Single-residue edits to a minibinder against a HicB family protein

The target is a HicB family protein from Frankiaceae, and the sequence shown may be one domain of it.

Target sequence: MSASPGVAGTARLISMERAARLTAVVTHEGDWYVARALEVEVTSQGASVEESLANLREALELYFEDQPFPVTAADGPIVAPLDIRLSA

Starting binder sequence: SVSLKDVEKKLKKAIELAKLFPEYQEVASEVGIAIELINNGSNDIDELISLTKKAVMLGAQQNKVSPEVREIEKLLFEAIKGLQELAAQQ

Predicted starting complex, target first:
Amino acid sequence: MSASPGVAGTARLISMERAARLTAVVTHEGDWYVARALEVEVTSQGASVEESLANLREALELYFEDQPFPVTAADGPIVAPLDIRLSA
Amino acid sequence: SVSLKDVEKKLKKAIELAKLFPEYQEVASEVGIAIELINNGSNDIDELISLTKKAVMLGAQQNKVSPEVREIEKLLFEAIKGLQELAAQQ
Repeated sequence: MSASPGVAGTARLISMERAARLTAVVTHEGDWYVARALEVEVTSQGASVEESLANLREALELYFEDQPFPVTAADGPIVAPLDIRLSA
Repeated sequence: SVSLKDVEKKLKKAIELAKLFPEYQEVASEVGIAIELINNGSNDIDELISLTKKAVMLGAQQNKVSPEVREIEKLLFEAIKGLQELAAQQ
């Protein structure tokens, strides 16, 4: 993937698109869906799973506008169900 | 087109809703600063964007779920978009 568009030297805003992966958990709370990121404390909500994730994406993109993104693809969170025993 | 008055209306609605919740006192404070700057004739759109983005992040870090919280978030993002449109016109 080569990004050498020309010889005009260092243009101040050559495309610097970065793809990043974060993990979201969505819970259904009453008539609402709440989407929470695992890697940072950012939460949003919506009337559907899709809406809650779209709102969360917008909030996460804002959160990282002025912060370095911790790129740890090999160390991403593991999500696992747990079965536990409860007293009745 | 969008105006600072349109942005101010959204911020005023957001602060009214934020004041309903103790968890959103910092959100209300940040939005109040932005409203005050607009009322005092500020044309520093970048500062207004920064204050409004901080308000969004303060709210997004709370664990409160309600129709009012969703509306605060929506209003603040709409205000940011309006401010960004204004900045692009300068």

Everything below, structures and binding effects alike, comes from model predictions and should not be read as experimental findings.

The first mutant carries the edit Ala60 to Ile, in the binder's third helix. It swaps a very small side chain for a bulky, greasy one. The model does not settle on a trustworthy placement for the starting binder, so there are no reliable contacts to list for Ala60. Ala60 to Ile binding outlook: likely neutral, by prediction. The new version has no dependable placement either, so the contacts can't say why the extra bulk makes no difference. The starting binder remains the running best.

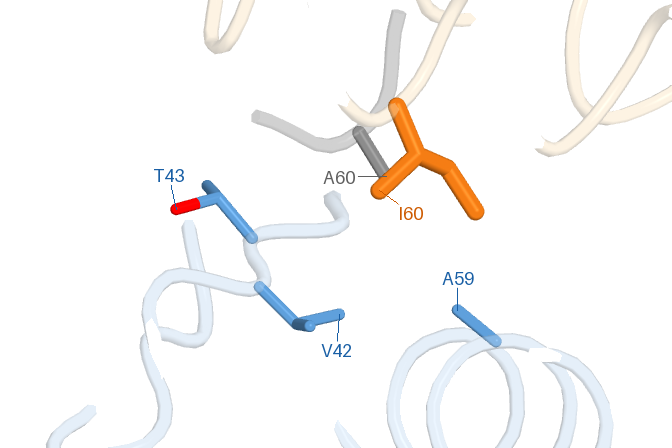
Close-up of Ala60 to Ile, with the old side chain in gray, the new one in orange and the target's Val42, Thr43 and Ala59 in blue. In every panel, a dashed line is a polar contact in that particular model; some don't hold up in repeat predictions, and the text doesn't count them.

Next is Met57 to Phe, also in the third helix of the binder. Met57 is flexible and hydrophobic, and Phe keeps the hydrophobic character but adds a rigid aromatic ring. Again, the old residue has no contact that can be trusted. Carrying Met57 to Phe, the binder is, in relation to the running best, unchanged in predicted binding. Phe57 has no reliable contacts to report. One greasy side chain replaces another here, which may be why little changes. The edit is not kept.

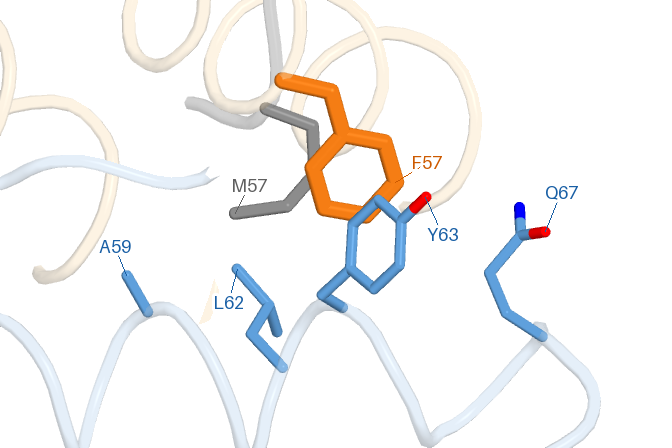
Close-up of Met57 to Phe, with the target's Ala59, Leu62, Tyr63 and Gln67 drawn.

The third mutant moves to the binder's fourth helix with Glu73 to Tyr. A negatively charged side chain gives way to a large aromatic one with a hydroxyl group. Glu73 has no dependable contact to lose. Glu73 to Tyr in the binder, when compared with the running best, produces looser predicted binding. Tyr73 isn't placed with confidence, so the contacts don't explain the drop. The edit changes both size and charge, and either could matter. The running best stays as it is.

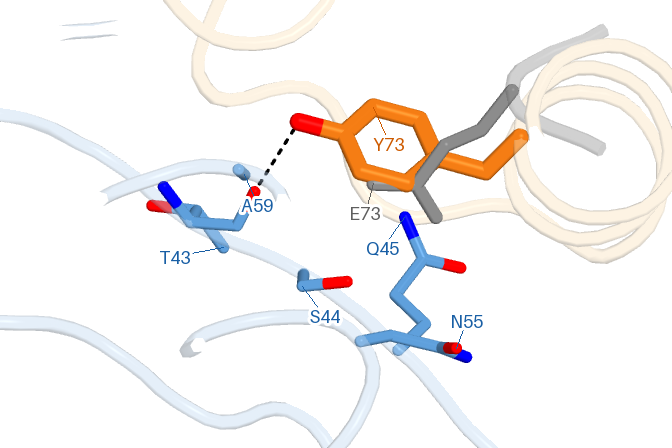
Close-up of Glu73 to Tyr, with the target's Thr43, Ser44, Gln45, Asn55 and Ala59 drawn.

Arg70 to Ala is another edit in the fourth helix. It removes a long, positively charged side chain and leaves almost nothing in its place. What Arg70 does against the target is unclear, because its placement is uncertain. The verdict on Arg70 to Ala is unchanged predicted binding. Ala70 is no better defined. The result suggests that the starting binder gets little from Arg70, but without a firm placement that is a weak inference. The edit is dropped.

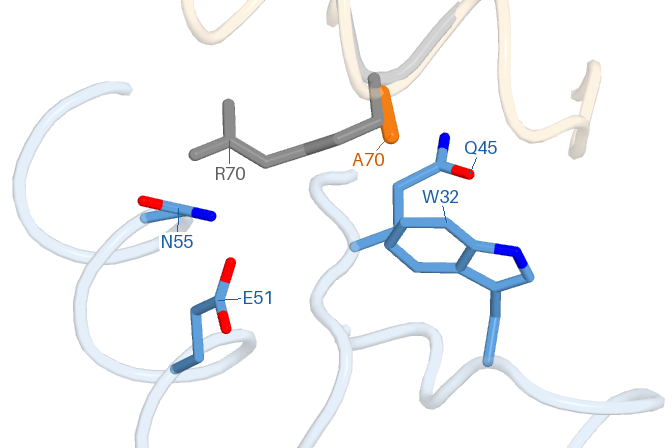
Close-up of Arg70 to Ala, with the target's Trp32, Gln45, Glu51 and Asn55 drawn.

Position 73 comes up again with Glu73 to Ser, which replaces the acid with a small, uncharged polar side chain. As before, Glu73 has no trustworthy contact in the running best. It is Glu73 to Ser that is being evaluated, and the resulting binder is predicted to be as tight a binder of the target as the running best. Ser73 has no reliable contact either. Since losing the charge costs nothing here, the trouble with Tyr73 may lie more in its size. The running best is unchanged.

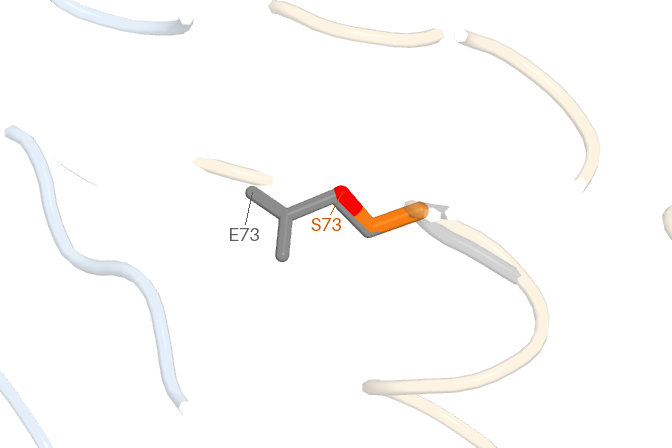
Close-up of Glu73 to Ser, with the old binder laid onto the new pose and no target residue close enough to be drawn.

Met57 to Tyr returns to the third helix. It resembles the Phe edit at the same position, but with a polar hydroxyl on the ring. Met57 still has no contact that can be relied on. Met57 to Tyr binding outlook: likely negative, by prediction. Tyr57 has no dependable placement. Phe57 was neutral, so the added hydroxyl is a reasonable suspect, perhaps because this position prefers a fully hydrophobic side chain. The edit is not carried forward.

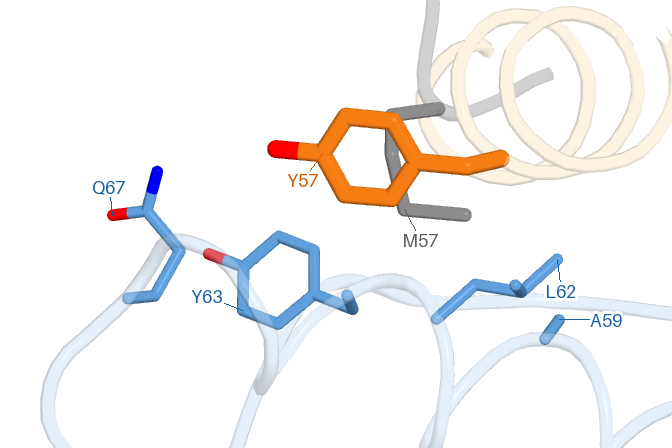
Close-up of Met57 to Tyr, with the target's Ala59, Leu62, Tyr63 and Gln67 drawn.

Arg70 to Gln gives up the positive charge but keeps a fairly long side chain that can hydrogen bond. The old Arg70 contacts remain undefined. Carrying Arg70 to Gln, the binder is, in relation to the running best, unchanged in predicted binding. Gln70 can't be placed confidently, so there is no contact to credit or blame. Like Ala70, it suggests that the charge at this position isn't helping the starting binder. The running best is still the starting binder.

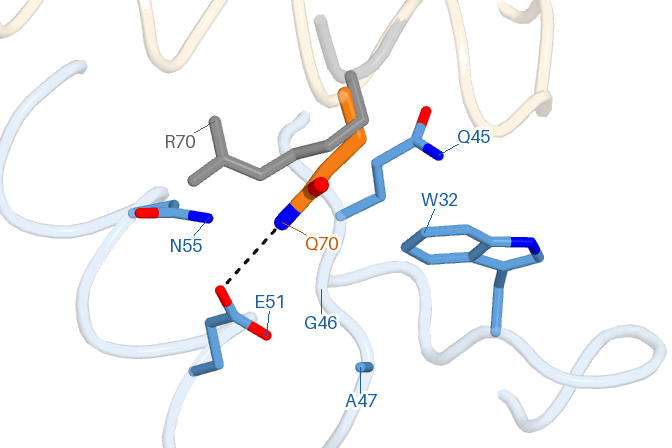
Close-up of Arg70 to Gln, with the target's Trp32, Gln45, Gly46, Ala47, Glu51 and Asn55 drawn.

Glu73 to Phe puts a purely hydrophobic ring where the acid was. There are still no reliable contacts for Glu73. Glu73 to Phe in the binder, when compared with the running best, produces looser predicted binding. Phe73 has no firm placement. Both aromatic rings do worse here while Ser is neutral, which fits the idea that a bulky ring suits this position poorly, though no contact confirms it. The edit is dropped.

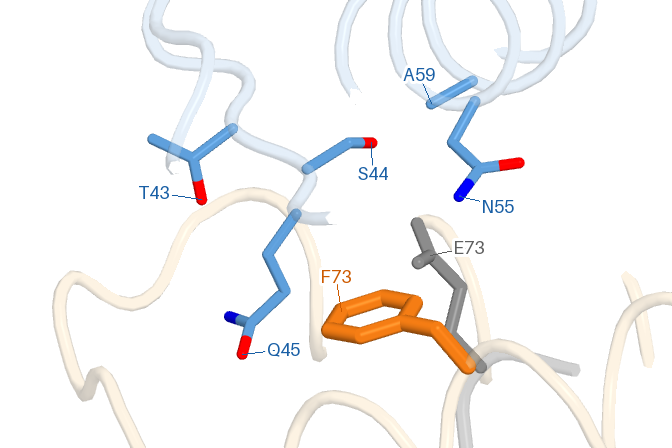
Close-up of Glu73 to Phe, with the target's Thr43, Ser44, Gln45, Asn55 and Ala59 drawn.

Gln84 to Arg sits further along the binder's fourth helix, and it trades a neutral polar side chain for a longer, positively charged one. Gln84 has no dependable contact in the running best. The verdict on Gln84 to Arg is greatly improved predicted binding. The binder now has a confident placement, in which Arg84 forms a salt bridge with the target's Glu65. Opposite charges attract, and that is the likely reason for the gain. This edit is kept, and the mutant becomes the running best.

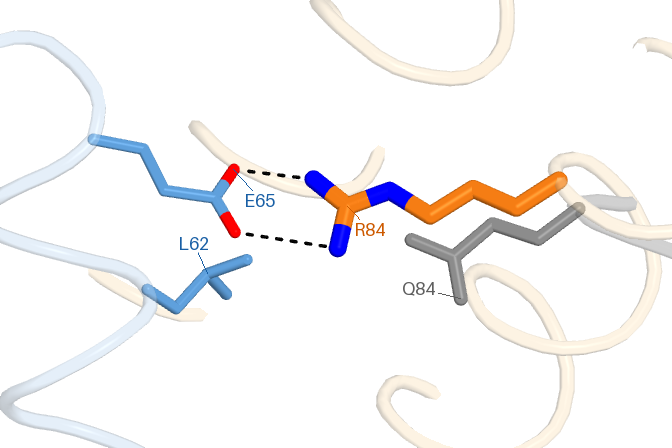
Close-up of Gln84 to Arg, with the target's Leu62 and Glu65 drawn.

Ser66 to Gly is in the loop between the binder's third and fourth helices. With a defined placement, the old contact can now be named: the backbone of Ser66 hydrogen bonds to the target's Gln45. It is Ser66 to Gly that is being evaluated, and the resulting binder is predicted to be as tight a binder of the target as the running best. The backbone of Gly66 makes the same hydrogen bond. The Ser side chain takes no part in it, which probably explains why losing that side chain is harmless. The edit isn't adopted.

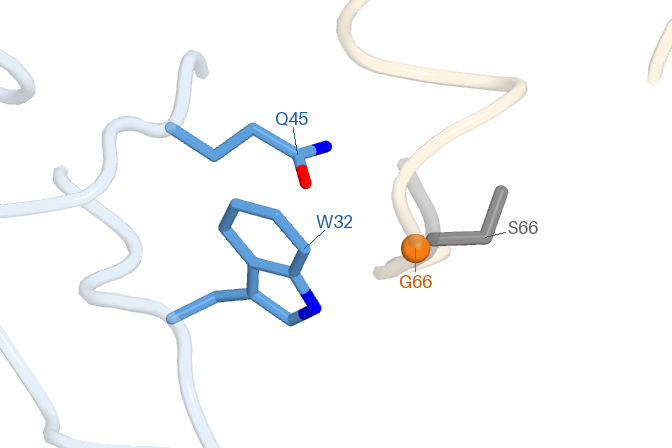
Close-up of Ser66 to Gly, with the target's Trp32 and Gln45 drawn.

Arg70 to Gln is now tried alongside Arg84. In the running best, Arg70 lies against the target's Trp32 and Gln45 and hydrogen bonds to its Asn55. Arg70 to Gln binding outlook: likely positive, by prediction. Gln70 still rests on Trp32 and Gln45, but its hydrogen bond now goes to the target's Glu51. Elsewhere, Lys53 gains packing on Glu65 and Phe77 gains packing on Asn55, while Met57 loses its contact with Leu62. The neutral side chain may simply fit this mostly uncharged surface better. The edit is kept, so the running best now has Arg84 and Gln70.

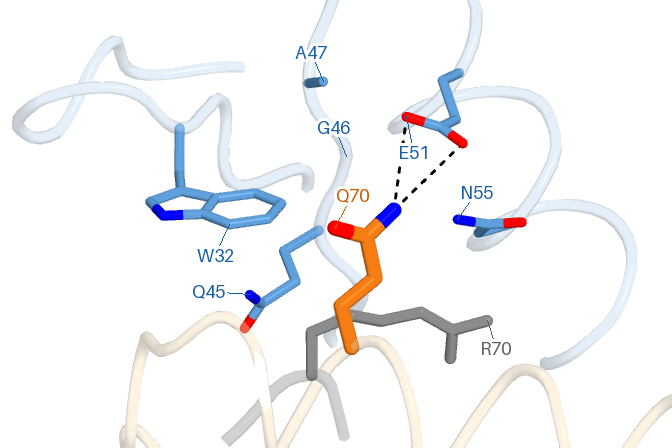
Close-up of Arg70 to Gln, with the target's Trp32, Gln45, Gly46, Ala47, Glu51 and Asn55 drawn.

Lys53 to Tyr is in the third helix. Lys53 packs against the target's Leu62 and Glu65 and forms salt bridges with Glu65 and Asp66. The edit replaces its positive charge with a neutral aromatic ring. Carrying Lys53 to Tyr, the binder is, in relation to the running best, severely impaired in predicted binding. The confident placement disappears, and no contact can be assigned to Tyr53. Tyr can't pair with two acids as Lys does, which is the likely cause. Lys53 stays.

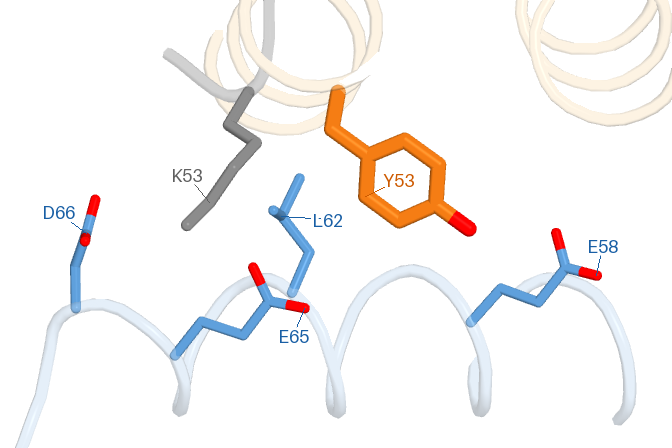
Close-up of Lys53 to Tyr, with the target's Glu58, Leu62, Glu65 and Asp66 drawn.

Ser66 to Gly is tried again, this time with Gln70 in place. The Ser66 backbone still hydrogen bonds to the target's Gln45. Ser66 to Gly in the binder, when compared with the running best, produces equivalent predicted binding. Gly66 keeps the backbone hydrogen bond, so the earlier inference holds: the side chain here seems to contribute little. The running best keeps Ser66.

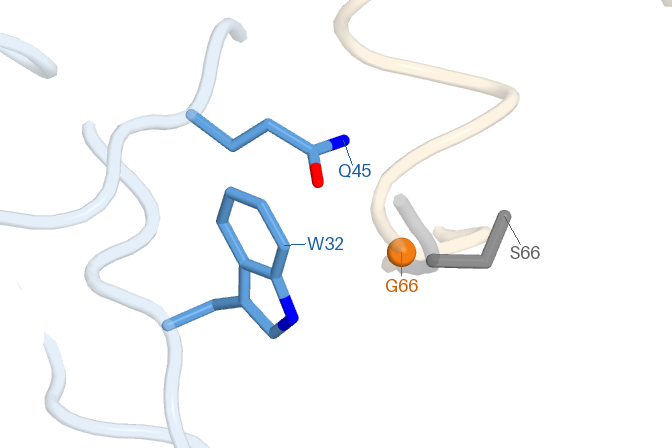
Close-up of Ser66 to Gly, with the target's Trp32 and Gln45 drawn.

Val56 to Ala trims a hydrophobic side chain in the third helix. Val56 packs against the target's Leu62. The verdict on Val56 to Ala is reduced predicted binding. Ala56 has only marginal contact with Leu62. Met57 picks up packing on Leu62, but Lys53 loses its packing on Glu65 and Phe77 loses its packing on Asn55. The smaller side chain probably leaves less hydrophobic contact with Leu62. The edit is rejected.

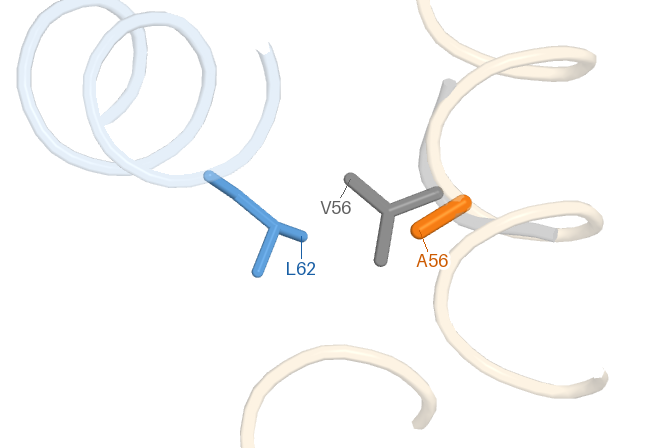
Close-up of Val56 to Ala, with the target's Leu62 drawn.

Gln70 to Ala tests the newer residue in the fourth helix. Gln70 packs on the target's Trp32 and Gln45 and hydrogen bonds to Glu51, and Ala can keep only the packing. It is Gln70 to Ala that is being evaluated, and the resulting binder is predicted to be as tight a binder of the target as the running best. Ala70 still touches Trp32 and Gln45, the hydrogen bond is gone, and Lys53 loses its packing on Leu62. The hydrogen bond to Glu51 therefore seems to add little, and the earlier gain at this position may owe more to removing Arg. Gln70 stays.

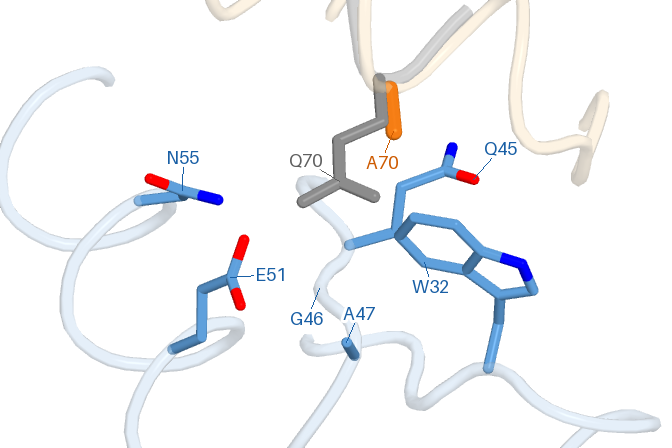
Close-up of Gln70 to Ala, with the target's Trp32, Gln45, Gly46, Ala47, Glu51 and Asn55 drawn.

Arg84 to Asn removes the charge near the end of the fourth helix and shortens the side chain. Arg84 forms the salt bridge with the target's Glu65. Arg84 to Asn binding outlook: likely strongly negative, by prediction. Asn84 has no lasting contact with the target, and Lys53 also loses its packing on Glu65. A short, neutral side chain can't replace the salt bridge, which is the likely reason for the loss. Arg84 remains.

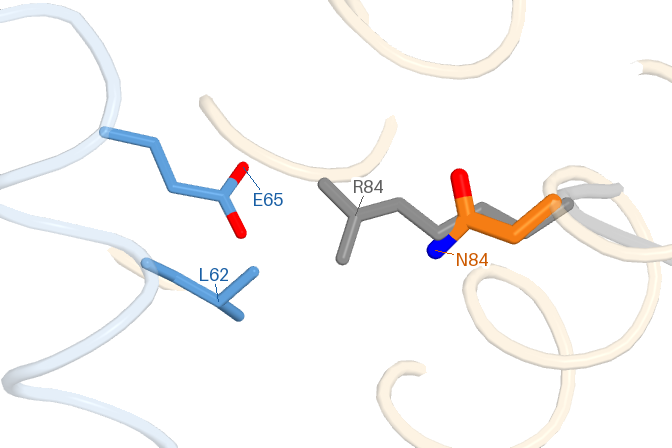
Close-up of Arg84 to Asn, with the target's Leu62 and Glu65 drawn.

Ala60 to Ile is repeated now that the placement is defined. The backbone of Ala60 hydrogen bonds to the backbone of the target's Thr43. Carrying Ala60 to Ile, the binder is, in relation to the running best, impaired in predicted binding. Ile60 keeps that hydrogen bond and adds packing on Val42 and Ala59. However, Lys53 loses packing on Glu65, Met57 shifts from Ala59 to Leu62, and Phe77 loses Asn55. The added bulk may disturb its neighbors more than its own new contacts repay. Ala60 stays.

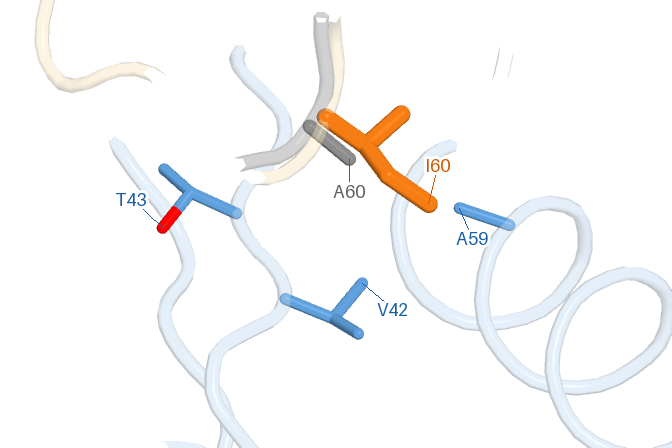
Close-up of Ala60 to Ile, with the target's Val42, Thr43 and Ala59 drawn.

Met57 to Ile exchanges a long, flexible hydrophobic side chain for a shorter, branched one. Met57 packs on the target's Ala59 and Tyr63. Met57 to Ile in the binder, when compared with the running best, produces tighter predicted binding. Ile57 keeps Tyr63 but gives up Ala59. Elsewhere, the side chain of Gln61 gains a hydrogen bond to the backbone of the target's Glu41, while Lys53 loses its packing on Glu65. The contacts are mixed and don't fully explain the gain, though the new hydrogen bond may help. The edit is kept.

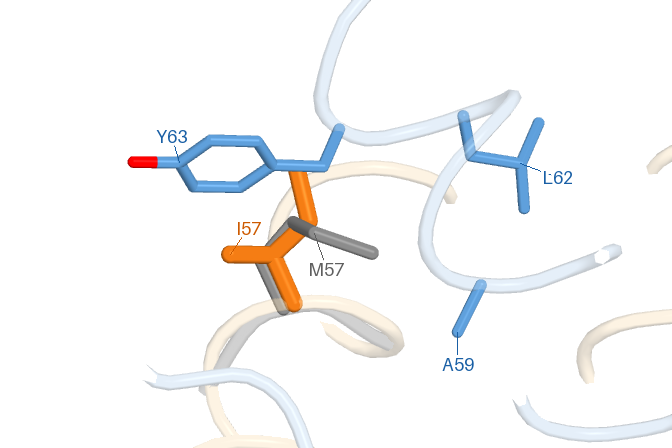
Close-up of Met57 to Ile, with the target's Ala59, Leu62 and Tyr63 drawn.

That mutant is the overall best: the starting binder with Gln84 to Arg, Arg70 to Gln and Met57 to Ile. It is predicted to bind far better than the start, with a confident placement.

Final binder sequence: SVSLKDVEKKLKKAIELAKLFPEYQEVASEVGIAIELINNGSNDIDELISLTKKAVILGAQQNKVSPEVQEIEKLLFEAIKGLRELAAQQ

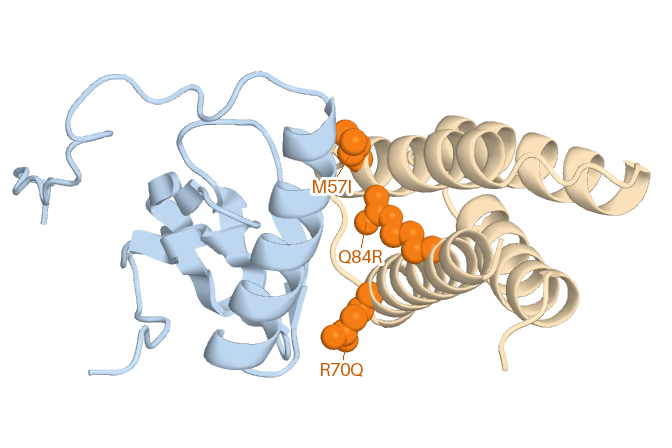
The whole final complex, with the target in pale blue, the binder in pale orange and the side chains that differ from the start as orange spheres.

As for what this target wants from a binder, the predictions favor positive charge facing its acidic residues. Lys53 pairs with the target's Glu65 and Asp66, and Arg84 pairs with Glu65. Avoid neutral replacements at either position: Tyr53 and Asn84 are both predicted to be very costly.

Between those charges, the target's Leu62 calls for hydrophobic side chains. Val56, Phe77 and Ile80 all pack on it, and trimming Val56 to Ala is predicted to hurt. Position 57 also looks best hydrophobic, with Ile favored over Met. Phe and Tyr were tried there only before the placement was defined, so they say less. Position 60 should stay small, since Ile gains contacts of its own but still does worse overall.

Around the target's Trp32, Val65 and Pro67 supply hydrophobic contact, though neither was varied. At position 70, an uncharged side chain is favored over Arg once Arg84 is present, and Ala does about as well as Gln. At position 66 the backbone matters more than the side chain, so Ser and Gly are interchangeable in the predictions.

Glu73 hydrogen bonds to the target's Ser44 in the final model. Large aromatics are best avoided there, while Ser looks tolerable, but those edits were tested only on the poorly placed starting binder. Asn63, which hydrogen bonds to the target's Arg36, and Gln61, which bonds to the backbone of Glu41, look worth keeping, although neither was tested directly.